Substitutions in a minibinder against 7,8-dihydroneopterin aldolase

The target was 7,8-dihydroneopterin aldolase from Actinomycetota.

Target sequence: MDYEIQFNGIRFNSKHGVYSSEKERDQLFIIDLSIVSLLEEKFNDDIDQVINYEEVFNEVKKIMDSNPVDLIETLAKQIIDSMRRFDPKSVTVTIHKPQTIMSEYSDDISVSLRQSFE

Starting binder sequence: MRNKDDYPLTITMHLKPNVTMDLLYKKKEGKAYIDIKDEDGKIVAKMFYDAKTKKLKIEKFPDDNELVLKLAEILEEYIEKNIERIVEILDN

A model of the two together, with the target as the first chain:
Amino acid sequence: MDYEIQFNGIRFNSKHGVYSSEKERDQLFIIDLSIVSLLEEKFNDDIDQVINYEEVFNEVKKIMDSNPVDLIETLAKQIIDSMRRFDPKSVTVTIHKPQTIMSEYSDDISVSLRQSFE
Amino acid sequence: MRNKDDYPLTITMHLKPNVTMDLLYKKKEGKAYIDIKDEDGKIVAKMFYDAKTKKLKIEKFPDDNELVLKLAEILEEYIEKNIERIVEILDN
Repeated sequence: MDYEIQFNGIRFNSKHGVYSSEKERDQLFIIDLSIVSLLEEKFNDDIDQVINYEEVFNEVKKIMDSNPVDLIETLAKQIIDSMRRFDPKSVTVTIHKPQTIMSEYSDDISVSLRQSFE
Repeated sequence: MRNKDDYPLTITMHLKPNVTMDLLYKKKEGKAYIDIKDEDGKIVAKMFYDAKTKKLKIEKFPDDNELVLKLAEILEEYIEKNIERIVEILDN
């Protein structure tokens, strides 16, 4: 049986981006994360049988607090790769930049990356 | 011993409220297929990238919505500039 863990609206202030102004000044990033995993048939309220929320958050925080990167696709891939330690069936990460420089045309830019491991 | 390197990867890029870009990367083939759509799912551009040849092809479709066309151009330019790096990220 599969189960899904969703982390919605995780907020970070970071200096990621292509433009030099983005690398000099913090921006708000909002992260949604979905992890699909196998729930064992014989579930017995054991923390070792489920994905640990705090460990997931700490992996994401470590990446978002790391040295600036140019593309949010890089962040998304790094987050997905960091989730491999939890042995997921699939991971979907969405990264929002609500303070986009394209505000004349768009309220937000987001990128979703999905990877399946089965 | 199993190898999972042939599973497709998808990127969805959303410019709120009017335009979505979907990128499907087929890692084993080294090919990316990109659709740019309006809010109704109507395709306004298609792009195809071959990582082996490093060639990007673009096909544009007519649309009477000026905002949709403008947002689509922004996504097209983003892909033209960054597709090689994006594919390298997805391959690793």

All structures and binding changes described here were computed, and none was measured.

The first mutant of the starting template was L9I+M13E+L15M+K16A. Binder Leu9 had touched target Gln115, Met13 Val111 and Ile109, and Leu15 Ile109, while Lys16 made backbone hydrogen bonds to target residues 106 to 108. The mutant scored below the template and was dropped. It had no reliable placement, perhaps because Glu13 brought a charge against hydrophobic side chains.

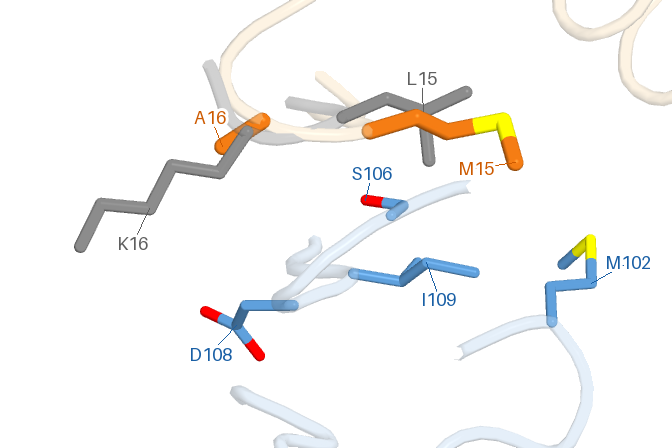
K16A and L15M near target Met102, Ser106, Asp108 and Ile109, with old side chains gray, new ones orange and target residues blue. In every panel, a dashed line is a polar contact in that particular model; only those that persist from model to model count as bonds in the text.

P8D+L71K changed binder Pro8, a strand residue without steady contacts, and helix residue Leu71, which rested on target Tyr105. It scored far above the template and replaced it. Asp8 formed a backbone hydrogen bond and a salt bridge with target Arg114, while Lys71 kept Tyr105 and hydrogen-bonded to its backbone. The strand pairing slid by two residues, and binder Tyr7 reached target Lys77, Leu113 and Gln115. Proline lacks an amide hydrogen, so removing it plausibly allowed this pairing, though neither substitution was tested alone.

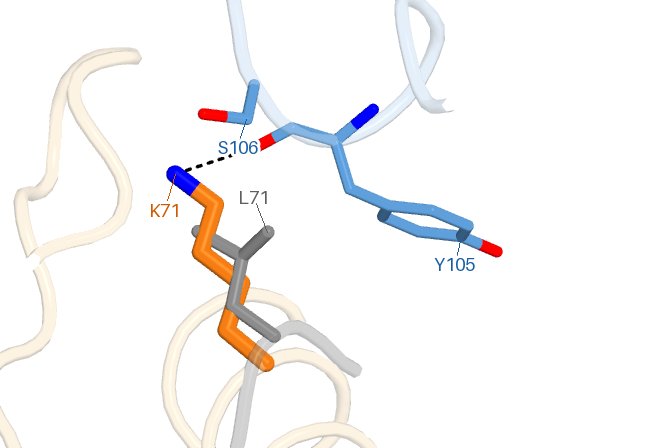
L71K beside target Tyr105 and Ser106.

In R2L+T10S+N18G+R85K, binder Arg2 and Asn18 had no lasting contacts, Thr10 paired with the backbone of target Ser112, and Arg85 touched target Leu71 and formed a salt bridge with Asp70. The mutant was superior by the score and became the template. Ser10 and Lys85 preserved those contacts, and Gly18 made none. Leu2 now lay against target Arg114, Gln115 and Ser116, and binder residues 13 to 15 moved onto target Asp107. Removing a positive charge near Arg114 may have contributed.

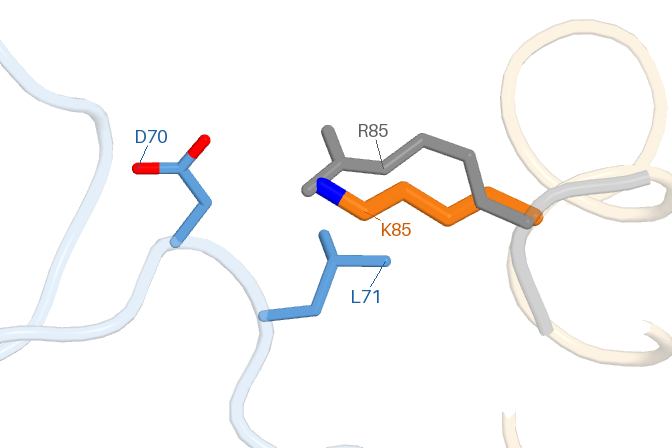
R85K beside target Asp70 and Leu71.

D6Y+I74Y altered binder Asp6, which grazed target residues 114 to 116, and Ile74, which sat against target Met102, Ser103 and Tyr105. Computed binding went down, and the template stayed. Tyr6 found no steady partner, Tyr74 kept only Met102, and binder Leu2 lost its contacts. The ring may have fitted this patch less well than isoleucine.

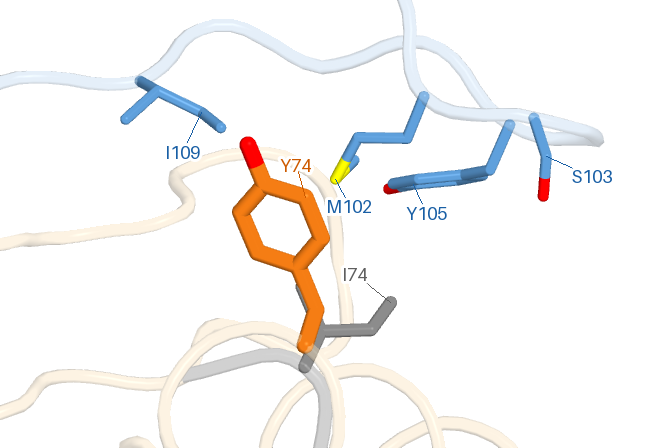
I74Y among target Met102, Ser103, Tyr105 and Ile109.

K4R+L90M involved binder Lys4, which lay against target Phe117 and Glu118, and Leu90, which met target Leu113. It was predicted to be strongly deleterious and was discarded. Arg4 kept only Glu118, and Met90 merely brushed Lys77 and Leu113. Both changes conserved the general chemistry, suggesting that side-chain shape mattered at one or both sites.

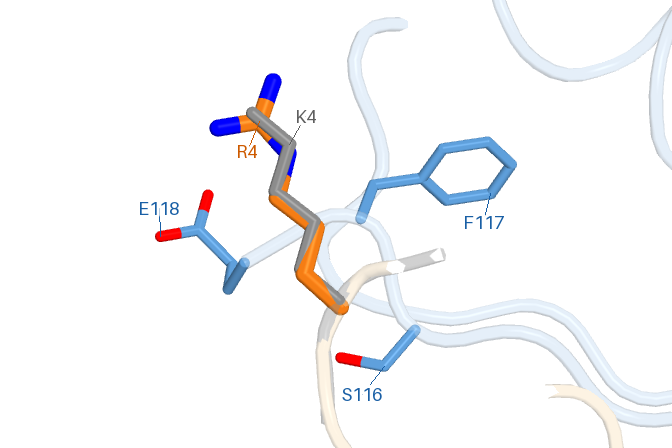
K4R near target Ser116, Phe117 and Glu118.

D6S+L9W changed the peripheral binder Asp6 and strand residue Leu9, now seated against target Glu73 and Leu113. The result was far inferior by the score and was not kept. No dependable complex was predicted, possibly because tryptophan was too bulky for the space between the target's helix and strand.

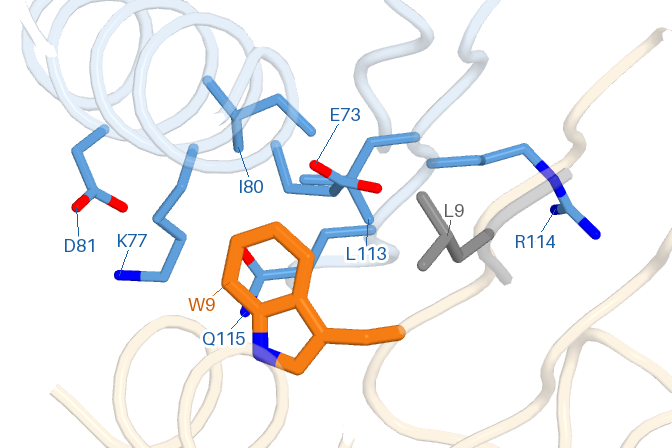
L9W laid onto the template's pose, near target Glu73, Lys77, Leu113 and Gln115.

L75Y+E77F replaced binder helix residues Leu75 and Glu77, which only skimmed target Met102 and Ser103, respectively. It scored below the template, which was retained. Neither ring made steady contact, and binder residues 13 to 15 slipped from target Asp107 toward Tyr105 and Ser106. The added aromatic surface apparently found nothing to cover.

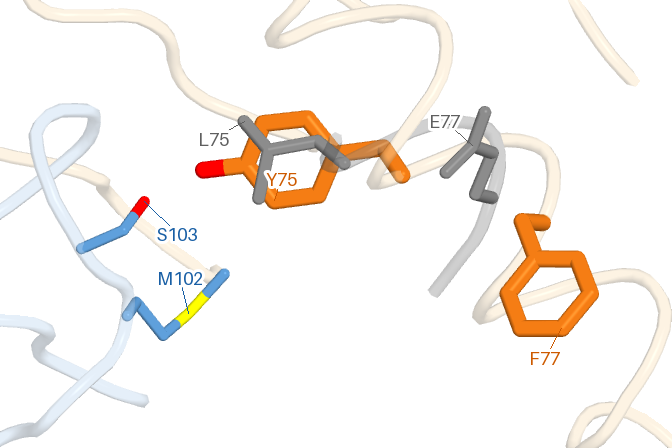
L75Y and E77F near target Met102 and Ser103.

Next came L2F+Y7K+L15F+L90I. Binder Leu2 had covered target residues 114 to 116, Tyr7 had touched Lys77, Leu113 and Gln115, Leu15 had met Asp107, and Leu90 Leu113. Computed binding fell sharply, and the mutant was set aside. Its placement was uncertain. Trading the Tyr7 ring for a positive charge beside target Lys77 was one plausible cause among four changes.

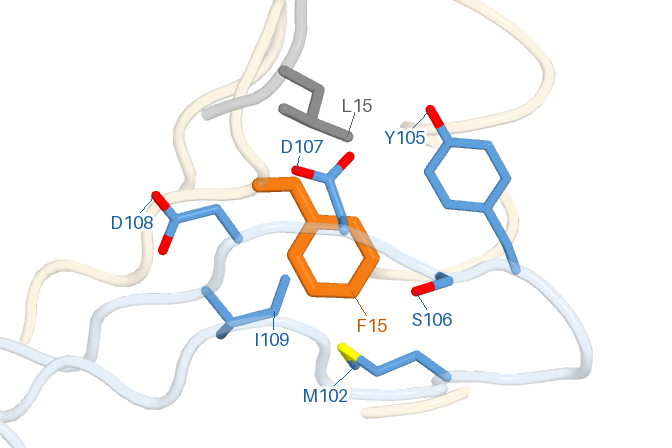
L15F laid onto the template's pose, near target Tyr105, Ser106, Asp107 and Ile109.

In H14F+L15M+K71F+I89M, binder His14 had hydrogen-bonded to target Asp107, Asp108 and Ser110, and Leu15 to Asp107. Lys71 touched Tyr105 and by now formed a salt bridge with Asp107, while Ile89 met Thr74 and Lys77. The mutant scored far below the template and was dropped. Phe14 kept backbone bonds but lost Ser110, Phe71 lost the salt bridge, Met15 moved to Tyr105 and Ser106, and Met89 added Glu73. Stripping polar partners from this acidic stretch of the target may have been costly.

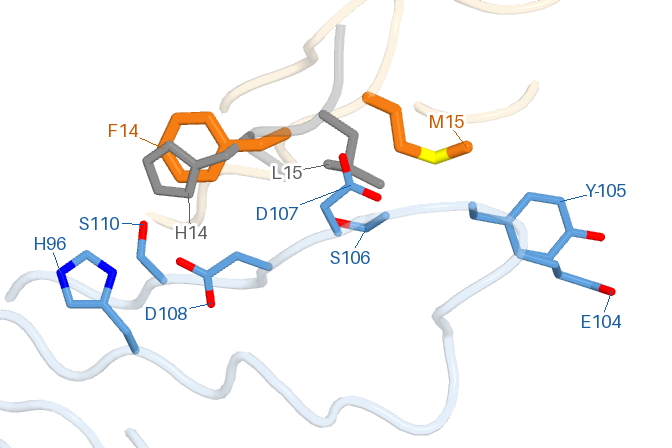
H14F and L15M near target Tyr105, Ser106, Asp107, Asp108 and Ser110.

D8E+L15K changed binder Asp8, the partner of target Arg114, and Leu15, which lay on target Asp107. It was predicted to be neutral, so the template stood. Glu8 kept both the backbone bond and the salt bridge, suggesting that either acid could serve. Lys15 moved to Tyr105 and Ser106, and binder Lys71 exchanged its salt bridge for a hydrogen bond to the Tyr105 backbone. The Asp107 contacts thus seemed replaceable.

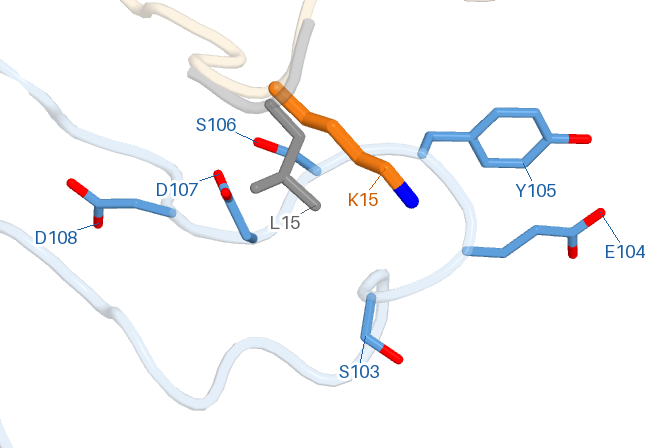
L15K near target Tyr105, Ser106, Asp107 and Asp108.

In D5N+Y78H, binder Asp5 had lightly touched target Gln115 and Ser116, while Tyr78 lay against target Glu73 and Met102 and hydrogen-bonded to Glu73. This mutant was far inferior by the score and was discarded. Asn5 only grazed Arg114, and His78 kept the hydrogen bond but lost the packing. The strand slid back to its starting register, and binder Leu2 came away. The larger ring may have helped hold the binder in place.

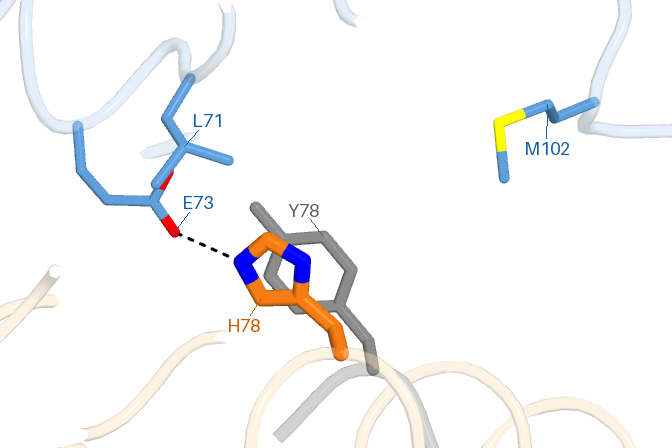
Y78H beside target Leu71, Glu73 and Met102.

L9G+K85E altered binder Leu9, in contact with target Glu73 and Leu113, and Lys85, which touched Leu71 and paired with Asp70. The combination was predicted to be strongly deleterious and was not adopted. It gave no trustworthy complex. Glycine would remove hydrophobic packing and loosen the strand, while glutamate would repel Asp70, so either could have been responsible.

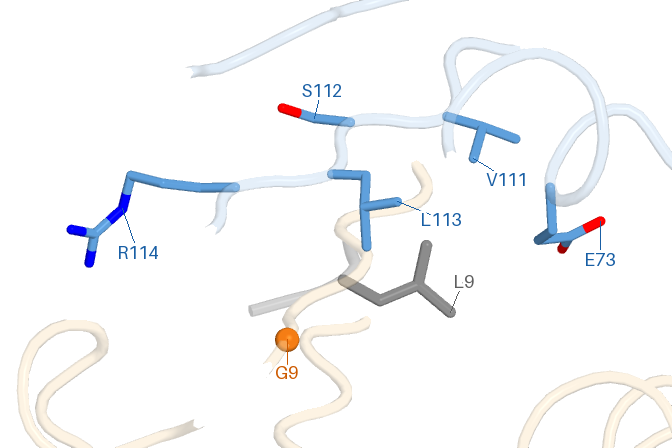
L9G laid onto the template's pose, near target Glu73, Val111 and Leu113.

L15M+L90I changed binder Leu15, on target Asp107, and Leu90, on target Leu113. Computed binding went down steeply, leaving the template unchanged. Met15 shifted to Tyr105 and Ser106, Ile90 still touched Leu113, and binder Leu2 lost its contacts. Lys15 had shifted similarly in a neutral mutant, which cast some suspicion on Ile90, but the contacts did not explain so large a drop.

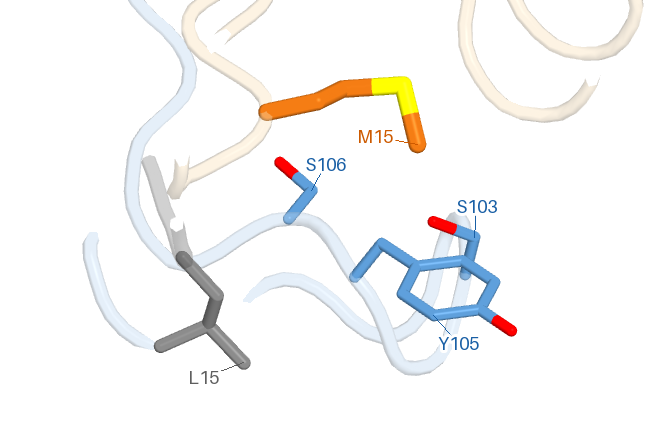
L15M near target Ser103, Tyr105 and Ser106, with the template laid onto the mutant's pose.

Y7W+S10M replaced two binder strand residues: Tyr7, which touched target Lys77 and Leu113 and hydrogen-bonded to Gln115, and Ser10, which paired with target Ser112. It scored far below the template and was dropped. The binder could not be placed reliably. Tryptophan's different shape and lack of a hydroxyl may have mattered, although Met10 could not be excluded.

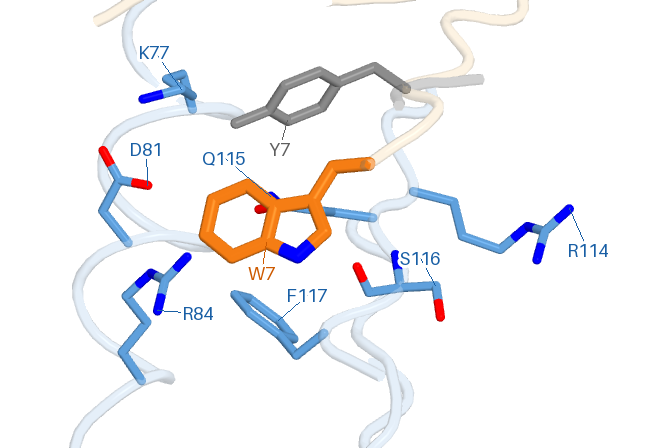
Y7W laid onto the template's pose, near target Lys77, Asp81, Arg114 and Gln115.

In M13I+I89V, binder Met13 had reached target Tyr105, Asp107 and Ile109, and Ile89 had met Thr74 and Lys77. The pair was predicted to be deleterious and was not kept. Ile13 only brushed its neighbors, Val89 lost Thr74, and binder His14 lost its bond to Asp107. Both replacements were probably too short to maintain the packing.

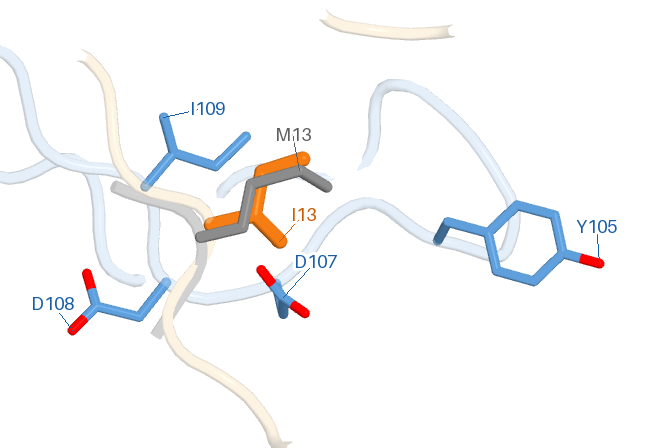
M13I near target Tyr105, Asp107, Asp108 and Ile109.

L2K+K4N changed binder Leu2, lying along target residues 114 to 116, and Lys4, against target Phe117 and Glu118. Computed binding was essentially unchanged, and the template remained. Lys2 brought a like charge close to Arg114, while Asn4 kept the packing and added hydrogen bonds to Gln115 and Glu118. These effects may have cancelled, or the Leu2 contacts may have mattered little.

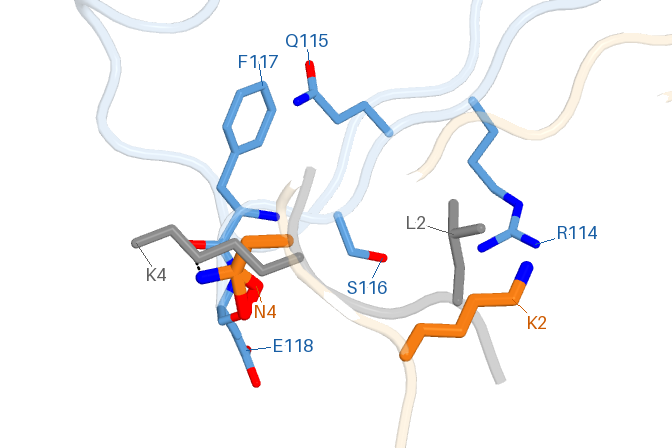
K4N and L2K along target residues Arg114 to Glu118.

Y7F+L9Y+K85L+I86R altered binder Tyr7, hydrogen-bonded to target Gln115; Leu9, against Glu73 and Leu113; Lys85, paired with Asp70; and Ile86, against Glu73. By the score it was far inferior, and it was discarded. No convincing arrangement emerged. It removed a hydroxyl and a salt-bridging charge while enlarging two packing residues, so no single cause could be assigned.

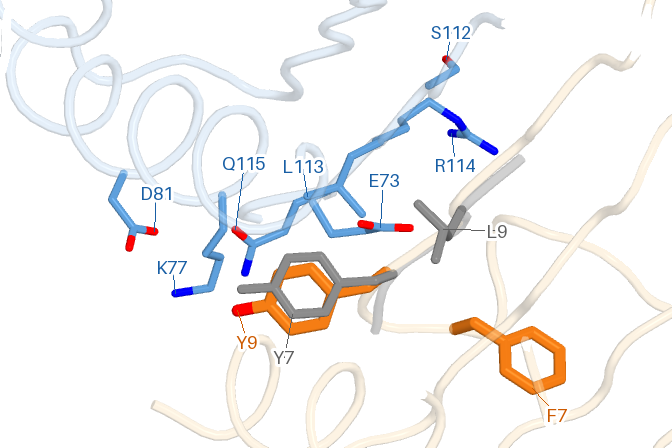
L9Y and Y7F laid onto the template's pose, near target Glu73, Lys77, Leu113 and Gln115.

In N3D+Y7H+I74N+I89M, binder Asn3 had grazed target Ser116, Tyr7 had touched Lys77, Leu113 and Gln115, Ile74 had covered Met102, Ser103 and Tyr105, and Ile89 had met Thr74 and Lys77. The mutant scored far below the template and was dropped. Its position on the target was unresolved, perhaps because His7 and Asn74 offered less hydrophobic surface at two separate patches.

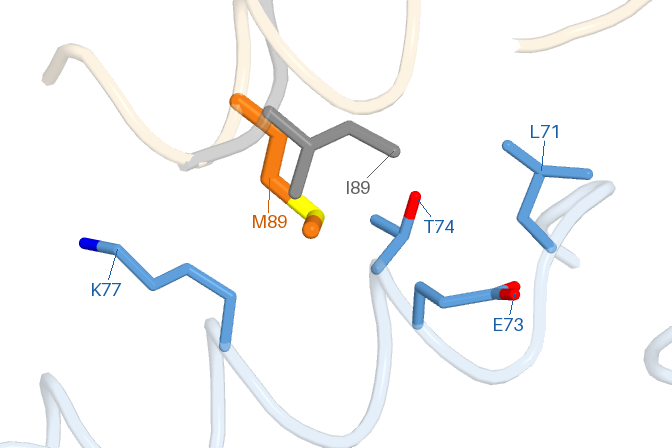
I89M near target Leu71, Glu73, Thr74 and Lys77.

The best design therefore carried R2L+P8D+T10S+N18G+L71K+R85K. It scored far above the starting binder and had a confidently predicted interface.

Final binder sequence: MLNKDDYDLSITMHLKPGVTMDLLYKKKEGKAYIDIKDEDGKIVAKMFYDAKTKKLKIEKFPDDNELVLKKAEILEEYIEKNIEKIVEILDN

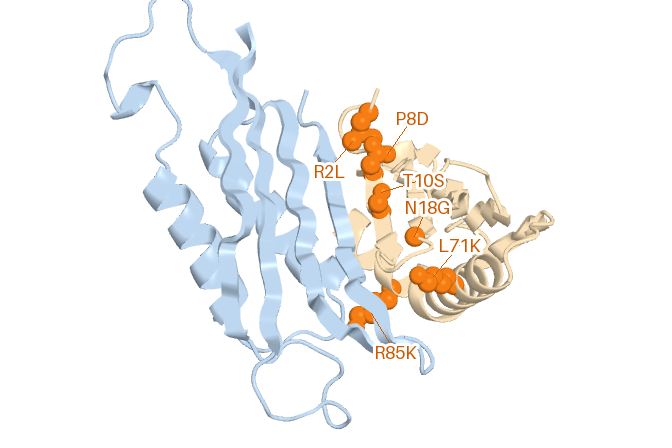
The final complex, with the target pale blue, the binder pale orange and side chains that differ from the start shown as orange spheres.

Overall, the predictions favored a binder strand whose residues 8, 10, 12 and 14 paired with the backbone of target Arg114, Ser112, Ser110 and Asp108. They favored an acid at binder position 8 facing Arg114, a positive charge at 85 facing Asp70, and polar His14 and Lys71 near target residues 105 to 110. The preferred packing placed binder Tyr7, Leu9 and Leu90 around target Leu113, Met13 against Ile109, Ile74 and Tyr78 against Met102, and Ile86 and Ile89 along the target helix at Glu73, Thr74 and Lys77.

The predictions disfavored every mutant that changed binder Tyr7, Leu9 or Leu90, along with those that shortened packing side chains, removed the charge at 85 or added rings at the interface margin. Positions 2, 4, 8 and 15 accepted some replacements. Because substitutions always came in combinations, these preferences remained inferences about individual positions.